The starting design is a 92-residue minibinder that lays helices 3 and 4 against a CATRA-associated small protein domain-containing protein from an unclassified Micromonospora.

Target: MNETGAPDPDDILQYAIDALADIREATLPPEKWEQFRSCLVLMNEALDRRDLVAVNRCRQRIEALENLLGAKADLTRDVRQSVPLRGQADRLTDRLRREKGDGSEPDGRGR

Starting binder: ESLAERVIRAAKNDDMSIAALLRLMREFVRELKKAKPKEKRKFFHEAYRVFRAGRARVRRALRGKDPSEEVRELSEIVRELREAIDRIYDGQ

Predicted starting complex, target first:
Amino acid sequence: MNETGAPDPDDILQYAIDALADIREATLPPEKWEQFRSCLVLMNEALDRRDLVAVNRCRQRIEALENLLGAKADLTRDVRQSVPLRGQADRLTDRLRREKGDGSEPDGRGR
Amino acid sequence: ESLAERVIRAAKNDDMSIAALLRLMREFVRELKKAKPKEKRKFFHEAYRVFRAGRARVRRALRGKDPSEEVRELSEIVRELREAIDRIYDGQ
Repeated sequence: MNETGAPDPDDILQYAIDALADIREATLPPEKWEQFRSCLVLMNEALDRRDLVAVNRCRQRIEALENLLGAKADLTRDVRQSVPLRGQADRLTDRLRREKGDGSEPDGRGR
Repeated sequence: ESLAERVIRAAKNDDMSIAALLRLMREFVRELKKAKPKEKRKFFHEAYRVFRAGRARVRRALRGKDPSEEVRELSEIVRELREAIDRIYDGQ
């Protein structure tokens, strides 16, 4: 897979983690947050299938949602990520880290 | 200091002019696009870091008043960089 210059699987997982972290600080119109939520569902499904190409496609879609100041940007309806959506994104982030093998077991209780 | 590190440092410096950042970003994108396929993997991580820094800079500029033409151009080059990164993944 990576002989052609494509990133390693661990890099794909890390970039997905980074994209979820970065969009946490975004403001988007509500309809784009709904598209984000759909991307979270699709990424979870891709991980269920161990389909890293699909994971990366979801990452690409998430990053495309934050089209800052495109020719048609309209910032008047932008809102921050909701608390429930943040929870969904955090759970996916934890899952991505487990798939990457780069951390301790998730502890939803956090001490 | 690599070109990627220069761009990232510039993007993190809110006192640097957007025009100066644009010139550095354009130079980076040109170098990325002309790299041979085997070398594009070497640049992928740095390109992604440059993209993230540039997007963060645009986001900070949007918290101000009406965006200038230069901020709009910065947003466009950030989008171009994202697309170039995606083409590297897709085997271009």

Binder aromatics rest on target Pro7 and Tyr15, arginines pair with Asp18, Asp22 and Glu66, and nonpolar side chains cover Leu68 and Leu69. All structures and binding effects here are computed predictions, not laboratory measurements.

Each step makes replacements in the reference, the best binder so far. Replaced residues are always the binder's, and the partners they touch are the target's.

## Step 1

Arg41 touches Gly5, Phe44 meets Pro7 and Tyr15, and Tyr48 hydrogen-bonds to Glu63 and Tyr15's backbone. What is the predicted consequence of Arg41→Gln, Phe44→Leu and Tyr48→Glu?

Result: Essentially none; the reference stays. Gln41 and Leu44 make only glancing contact, but Glu48 forms a salt bridge with target Arg59, possibly offsetting the losses.

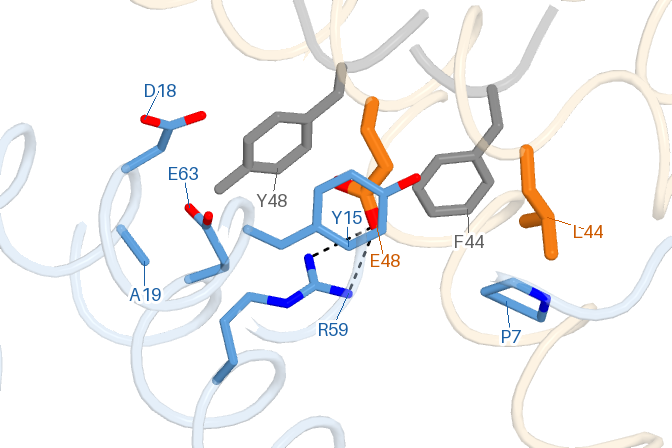
Tyr48→Glu and Phe44→Leu near target Pro7, Tyr15 and Arg59, with old side chains gray, new ones orange and target residues blue. Here and below, any dashes link polar atoms that lie close in one sampled model; some don't hold up in repeat predictions, and the text doesn't count them.

## Step 2

Ser75 touches Leu69 and hydrogen-bonds to Leu68's backbone. How does predicted binding shift, if at all, with Ser75→Ala?

Result: It hardly shifts; the reference stays. Alanine still touches Leu69, suggesting the hydroxyl is dispensable.

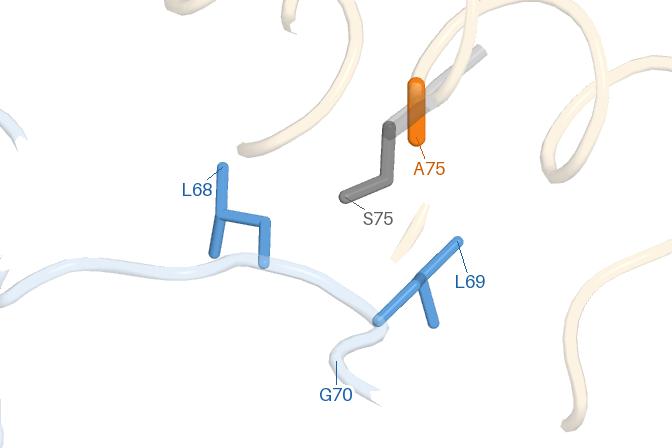
Ser75→Ala beside target Leu68 and Leu69.

## Step 3

Arg41 touches Gly5, Arg59 meets Glu25 and pairs with Glu66, and Tyr89 contacts Met1, Pro7 and Asn56. Up, down or flat: predicted binding after Arg41→Tyr, Arg59→Ile and Tyr89→Trp?

Result: Far down; the reference stays. Tyr41 grazes Ala6, Ile59 meets Leu68, and Trp89 contacts Pro7, Ile12 and Asn56. Losing the Glu66 salt bridge may contribute.

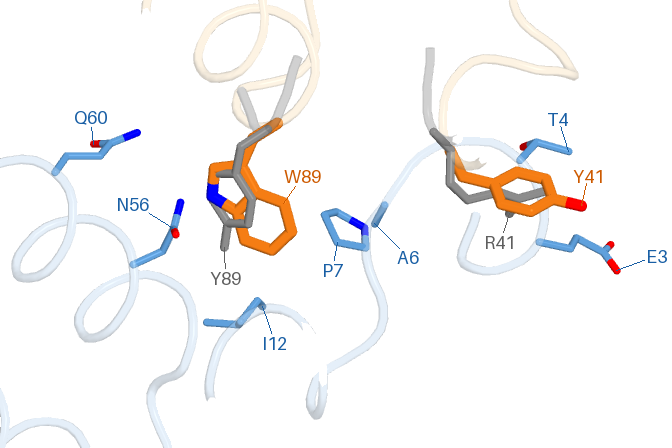
Tyr89→Trp and Arg41→Tyr near target Ala6, Pro7, Ile12 and Asn56.

## Step 4

Arg55 forms a salt bridge with Asp22. Is Arg55→Asn predicted to help or hurt binding?

Result: It helps, and this becomes the reference. The pose shifts and Asn55 hydrogen-bonds to Glu66, while some contacts with target Leu68 and Leu69 lapse. A short, neutral amide may let the helix sit more comfortably than a long arginine does.

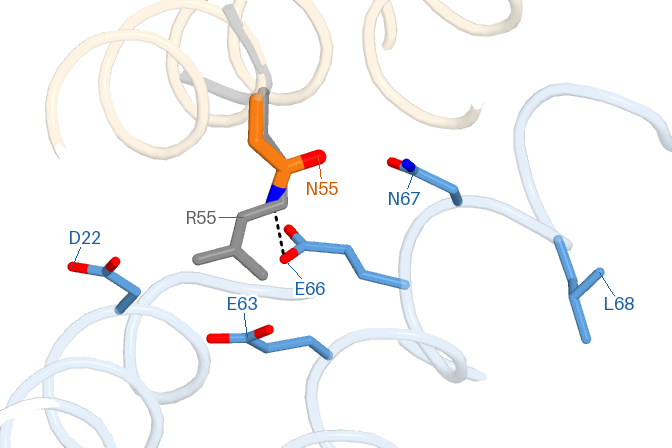
Arg55→Asn near target Asp22 and Glu66.

## Step 5

Arg41 now has no steady partner, Arg79 grazes Asn67, and Asp86 hydrogen-bonds to Gln60. Briefly: Arg41→Ala, Arg79→Trp and Asp86→Ala, and predicted binding?

Result: Little effect; the reference stays. In a shifted pose, Ala41 barely reaches the target and Ala86 loses contact. Trp79 lies against Glu63, Ala64 and Asn67, perhaps compensating.

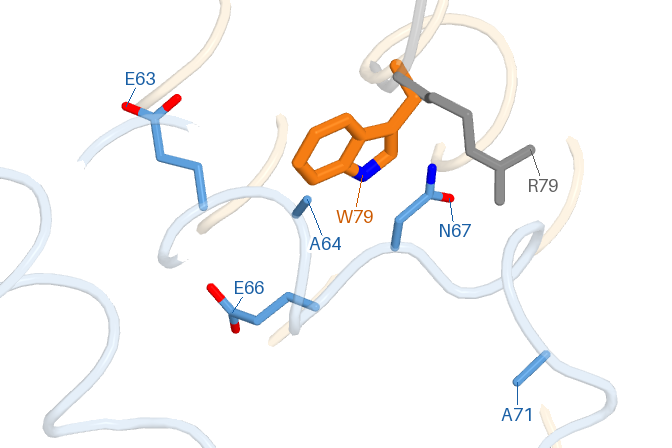
Arg79→Trp near target Glu63, Ala64 and Asn67.

## Step 6

Arg59 engages Glu25, Glu66 and Asp22's backbone, while Arg79 grazes Asn67 and Ile88 grazes Gly5. What consequence is predicted for Arg59→Lys, Arg79→Val and Ile88→Ser?

Result: A large decline; the reference stays. Val79 still grazes Asn67, and Ser88 loses contact. Lys59 keeps both polar links but leaves Glu25, and as the pose shifts, binder Asn55 releases Glu66. Charge alone may not substitute for arginine's broad tip.

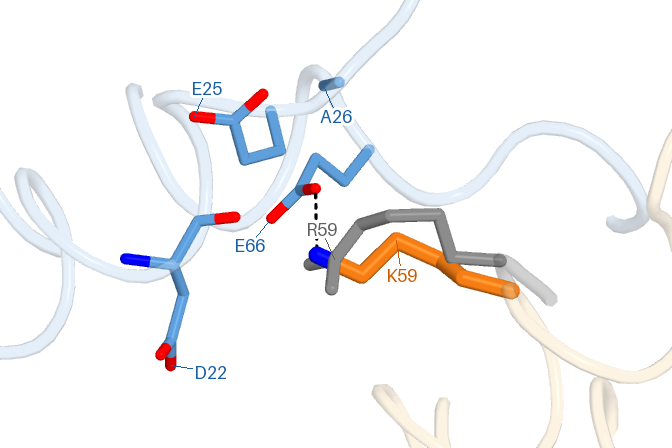
Arg59→Lys near target Asp22, Glu25 and Glu66.

## Step 7

Phe51 rests on Glu63, Leu62 grazes Leu75, and Tyr89 touches Pro7. How does predicted binding shift with Phe51→Trp, Leu62→Val and Tyr89→Gln?

Result: It shifts upward, and all three carry forward. The pose adjusts, Trp51 stays on Glu63, and Val62 meets Leu69. Gln89, whose amide both donates and accepts hydrogen bonds, links to target Asn56, Arg59 and Gln60. That network and renewed leucine packing may share the credit.

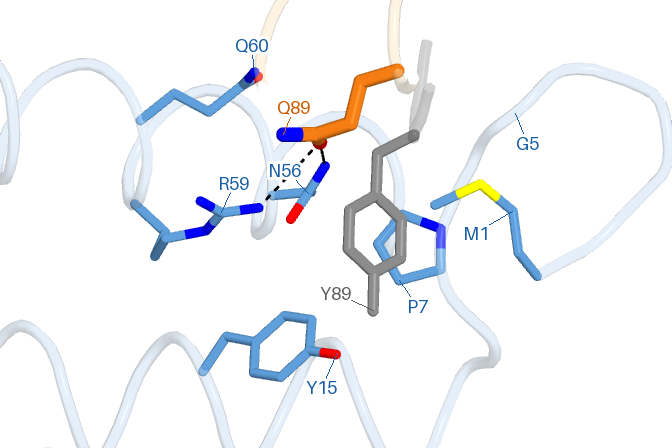
Tyr89→Gln near target Asn56, Arg59 and Gln60.

## Step 8

Arg63 hydrogen-bonds to Glu25's backbone near target Arg80. Pro67 and Ser75 touch Leu69, the serine also bonding to Leu68's backbone. Up, down or flat: predicted binding after Arg63→Gln, Pro67→Phe and Ser75→Ala?

Result: Up, and all three join the reference. Gln63 keeps the backbone bond without facing a like charge, Phe67 covers Leu69 and Leu75, and Ala75 retains Leu69. Since alanine alone changed little earlier, relieved repulsion and broader nonpolar contact are likelier explanations.

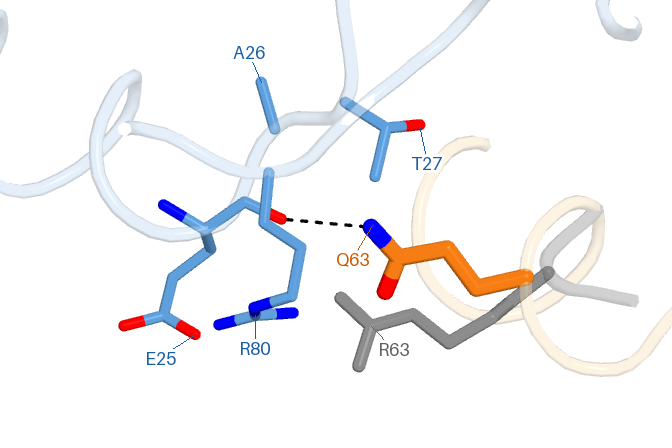
Arg63→Gln near target Glu25 and Arg80.

## Step 9

Arg41 touches Met1, Arg52 pairs with Asp18 and Asp22, and Arg79 hydrogen-bonds to the Leu68 and Leu69 backbones. Should Arg41→His, Arg52→Lys and Arg79→Gln help or hurt predicted binding?

Result: They hurt greatly; the reference stays. His41 keeps Met1, but Lys52 touches Asp18 without either salt bridge, and Gln79 loses contact. Arginine's reach and multiple hydrogen-bond donors may matter at 52, 79 or both.

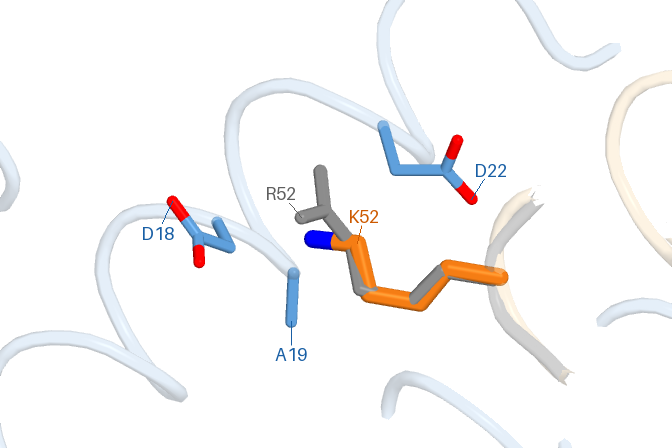
Arg52→Lys near target Asp18 and Asp22.

## Step 10

Gln63 hydrogen-bonds to Glu25's backbone. Briefly: Gln63→Asp and predicted binding?

Result: No clear effect; the reference stays. Asp63 merely brushes Glu25, so that bond apparently contributes little.

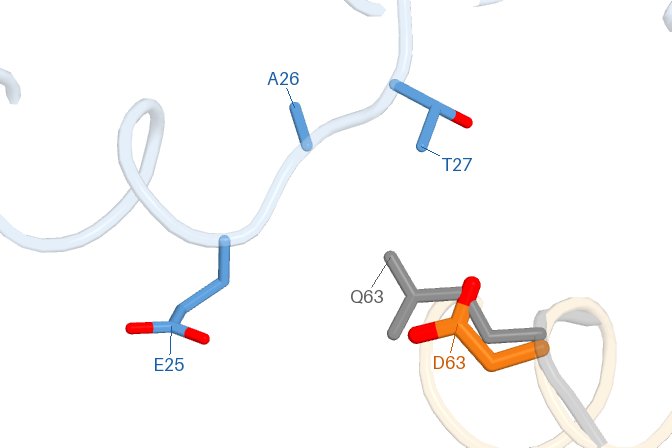
Gln63→Asp beside target Glu25.

## Step 11

Tyr48 meets Tyr15 and Glu63; Arg59 engages Asp22, Glu25, Glu66 and Leu68; Gln89 bonds to target Asn56, Arg59 and Gln60. What is the predicted consequence of Tyr48→His, Arg59→Lys and Gln89→Leu?

Result: A steep decline; the reference stays. The pose shifts, His48 trades Glu63 for Asp18, and Lys59 again leaves Glu25. Leu89 touches Pro7 but its side chain cannot hydrogen-bond. Any of these losses could matter.

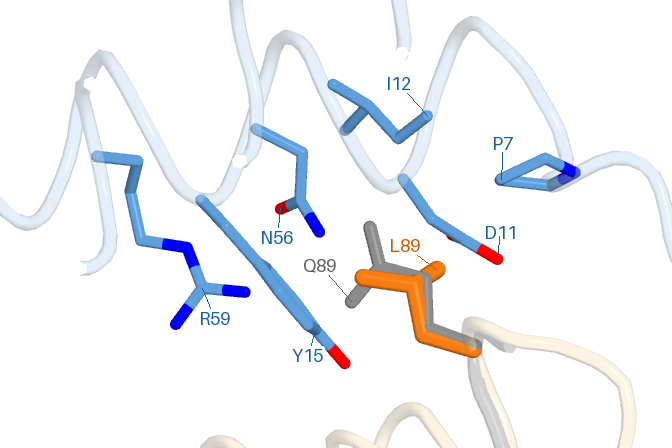
Gln89→Leu near target Pro7, Asn56 and Arg59, with the old binder laid onto the new pose.

## Step 12

Tyr48 lies against Tyr15 and hydrogen-bonds to Glu63. How does predicted binding shift with Tyr48→Arg?

Result: It shifts sharply downward; the reference stays. Arg48 keeps Tyr15 and pairs with Glu63, but sits near target Arg59, while binder Arg79 and Gln89 lose hydrogen bonds. Repulsion is plausible, consistent with glutamate being tolerated here in step 1.

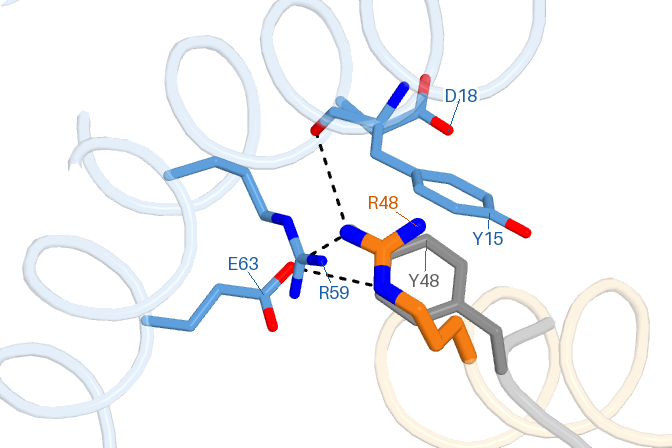
Tyr48→Arg near target Tyr15, Arg59 and Glu63.

## Step 13

Arg52 pairs with Asp18 and Asp22, Arg59 pairs with Glu66, and Phe67 covers Leu69 and Leu75. Up, down or flat: predicted binding after Arg52→Met, Arg59→Lys and Phe67→Tyr?

Result: Far down; the reference stays. No reliable pose emerges, so contacts cannot explain the drop, although uncharged methionine cannot form salt bridges.

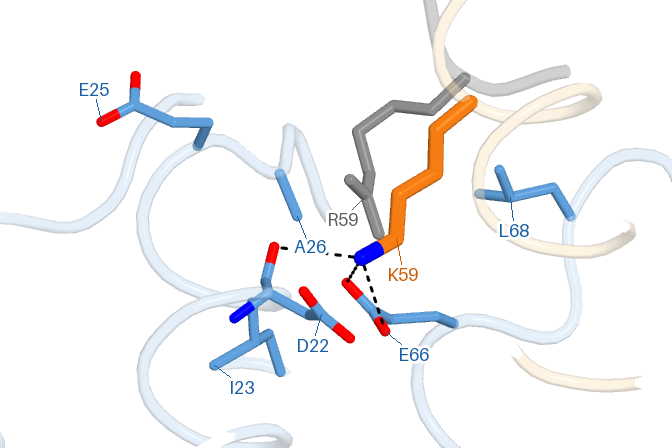
Arg59→Lys near target Asp22, Glu25 and Glu66.

## Step 14

Arg41 touches Met1, Phe67 covers Leu69 and Leu75, and Arg82 pairs with Glu63 near target Arg59. Are Arg41→Ile, Phe67→Tyr and Arg82→Ile predicted to help or hurt?

Result: They hurt badly; the reference stays. Ile41 meets Met1 and Gly5, but Tyr67 only grazes Leu75, and Ile82 loses the salt bridge. Either the missing charge or a hydroxyl beside leucines could be costly.

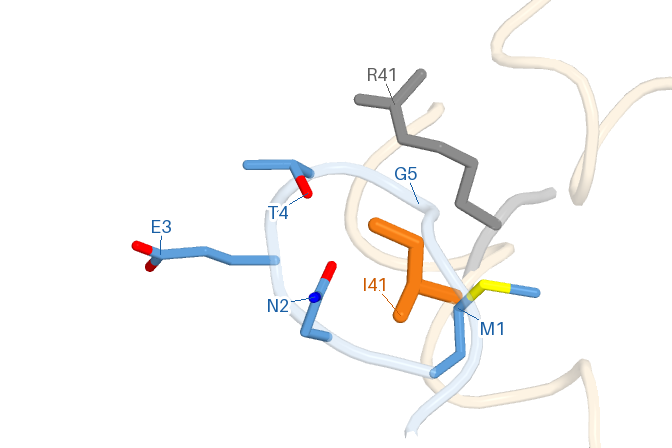
Arg41→Ile near target Met1 and Gly5.

## Step 15

Phe44 rests on Met1 and Tyr15, Gln63 bonds to Glu25's backbone, and Arg72 grazes Leu69. Briefly: Phe44→His, Gln63→Asn and Arg72→Met, and predicted binding?

Result: They impair it; the reference stays. His44 hydrogen-bonds to Tyr15 but leaves Met1, Asn63 loses its bond, and Met72 meets Leu69. Binder Gln89's network also thins. Since aspartate was tolerated at 63, the more polar ring at 44 is a likelier suspect.

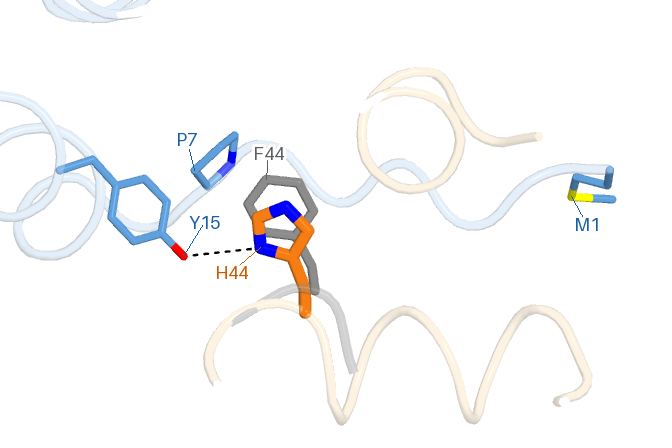
Phe44→His near target Met1 and Tyr15.

## Step 16

Trp51 rests on Glu63, Ala75 touches Leu69, and Arg82 pairs with Glu63. What consequence is predicted for Trp51→Phe, Ala75→Val and Arg82→Asn?

Result: A large decline; the reference stays. Phe51 keeps Glu63, but Asn82 barely reaches it. Val75 touches both Leu68 and Leu69, while binder Arg79 loses its Leu68 bond. Crowding or the lost salt bridge may be responsible.

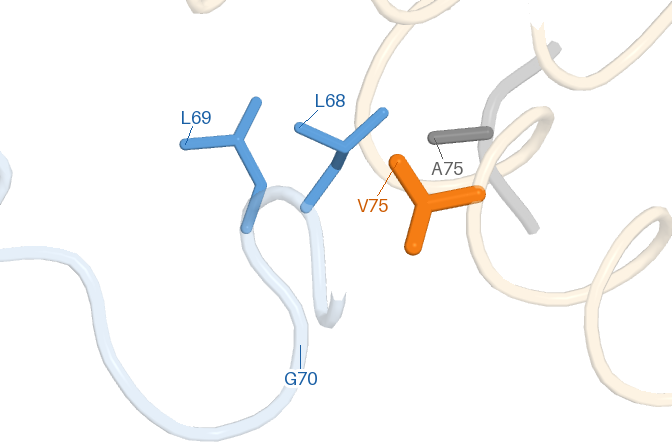
Ala75→Val beside target Leu68 and Leu69.

## Step 17

Phe67 covers Leu69 and Leu75, Arg72 grazes Leu69, and Arg82 pairs with Glu63. How does predicted binding shift with Phe67→Leu, Arg72→Gln and Arg82→Lys?

Result: It barely moves; the reference stays. Leu67 retains Leu75, Gln72 grazes Leu69, and Lys82 preserves the salt bridge. Nonpolar character at 67 and positive charge at 82 seem sufficient.

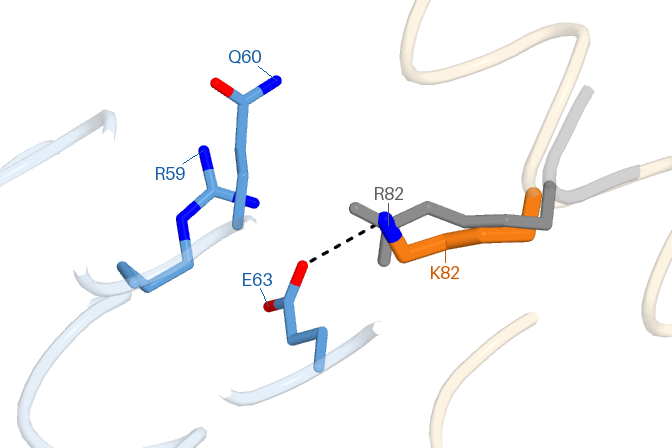
Arg82→Lys near target Arg59 and Glu63.

## What the predictions favor

The best design comes from step 8 and carries Arg55→Asn, Phe51→Trp, Leu62→Val, Tyr89→Gln, Arg63→Gln, Pro67→Phe and Ser75→Ala. It is predicted to bind far better than the start, with a confidently modelled interface.

Final binder: ESLAERVIRAAKNDDMSIAALLRLMREFVRELKKAKPKEKRKFFHEAYRVWRAGNARVRRAVQGKDFSEEVRELAEIVRELREAIDRIQDGQ

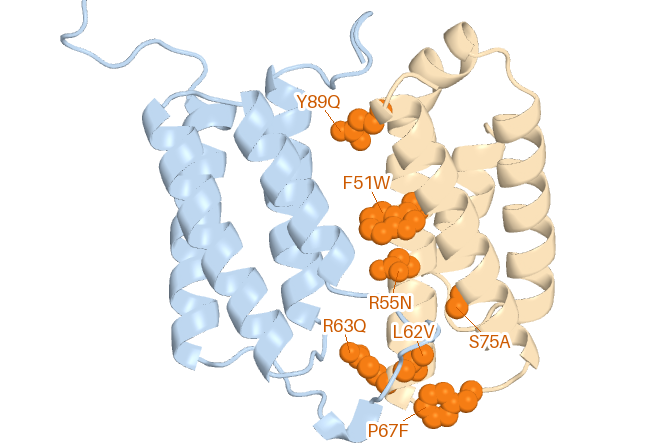
The final complex, with the target pale blue, the binder pale orange and side chains that differ from the start as orange spheres.

Against the target's acidic residues, the predictions favor binder Arg52 for Asp18 and Asp22, Arg59 and Asn55 for Glu66, and arginine or lysine at 82 for Glu63. They favor aromatics at binder 44, 48 and 51, spanning target Met1, Tyr15 and Glu63, and Gln89 for the polar cluster of target Asn56, Arg59 and Gln60.

Target Leu68, Leu69 and Leu75 suit nonpolar partners: binder Val58, Val62, phenylalanine or leucine at 67, and a small residue at 75, with Arg79 bonding to the nearby backbone. Binder position 63 tolerates glutamine or aspartate.

The clearest thing to avoid is arginine at binder 48. Replacing binder Arg52 or Arg59, removing the charge at 82, and placing tyrosine at 67 also accompany large predicted losses, though always alongside other replacements, so their individual costs remain uncertain.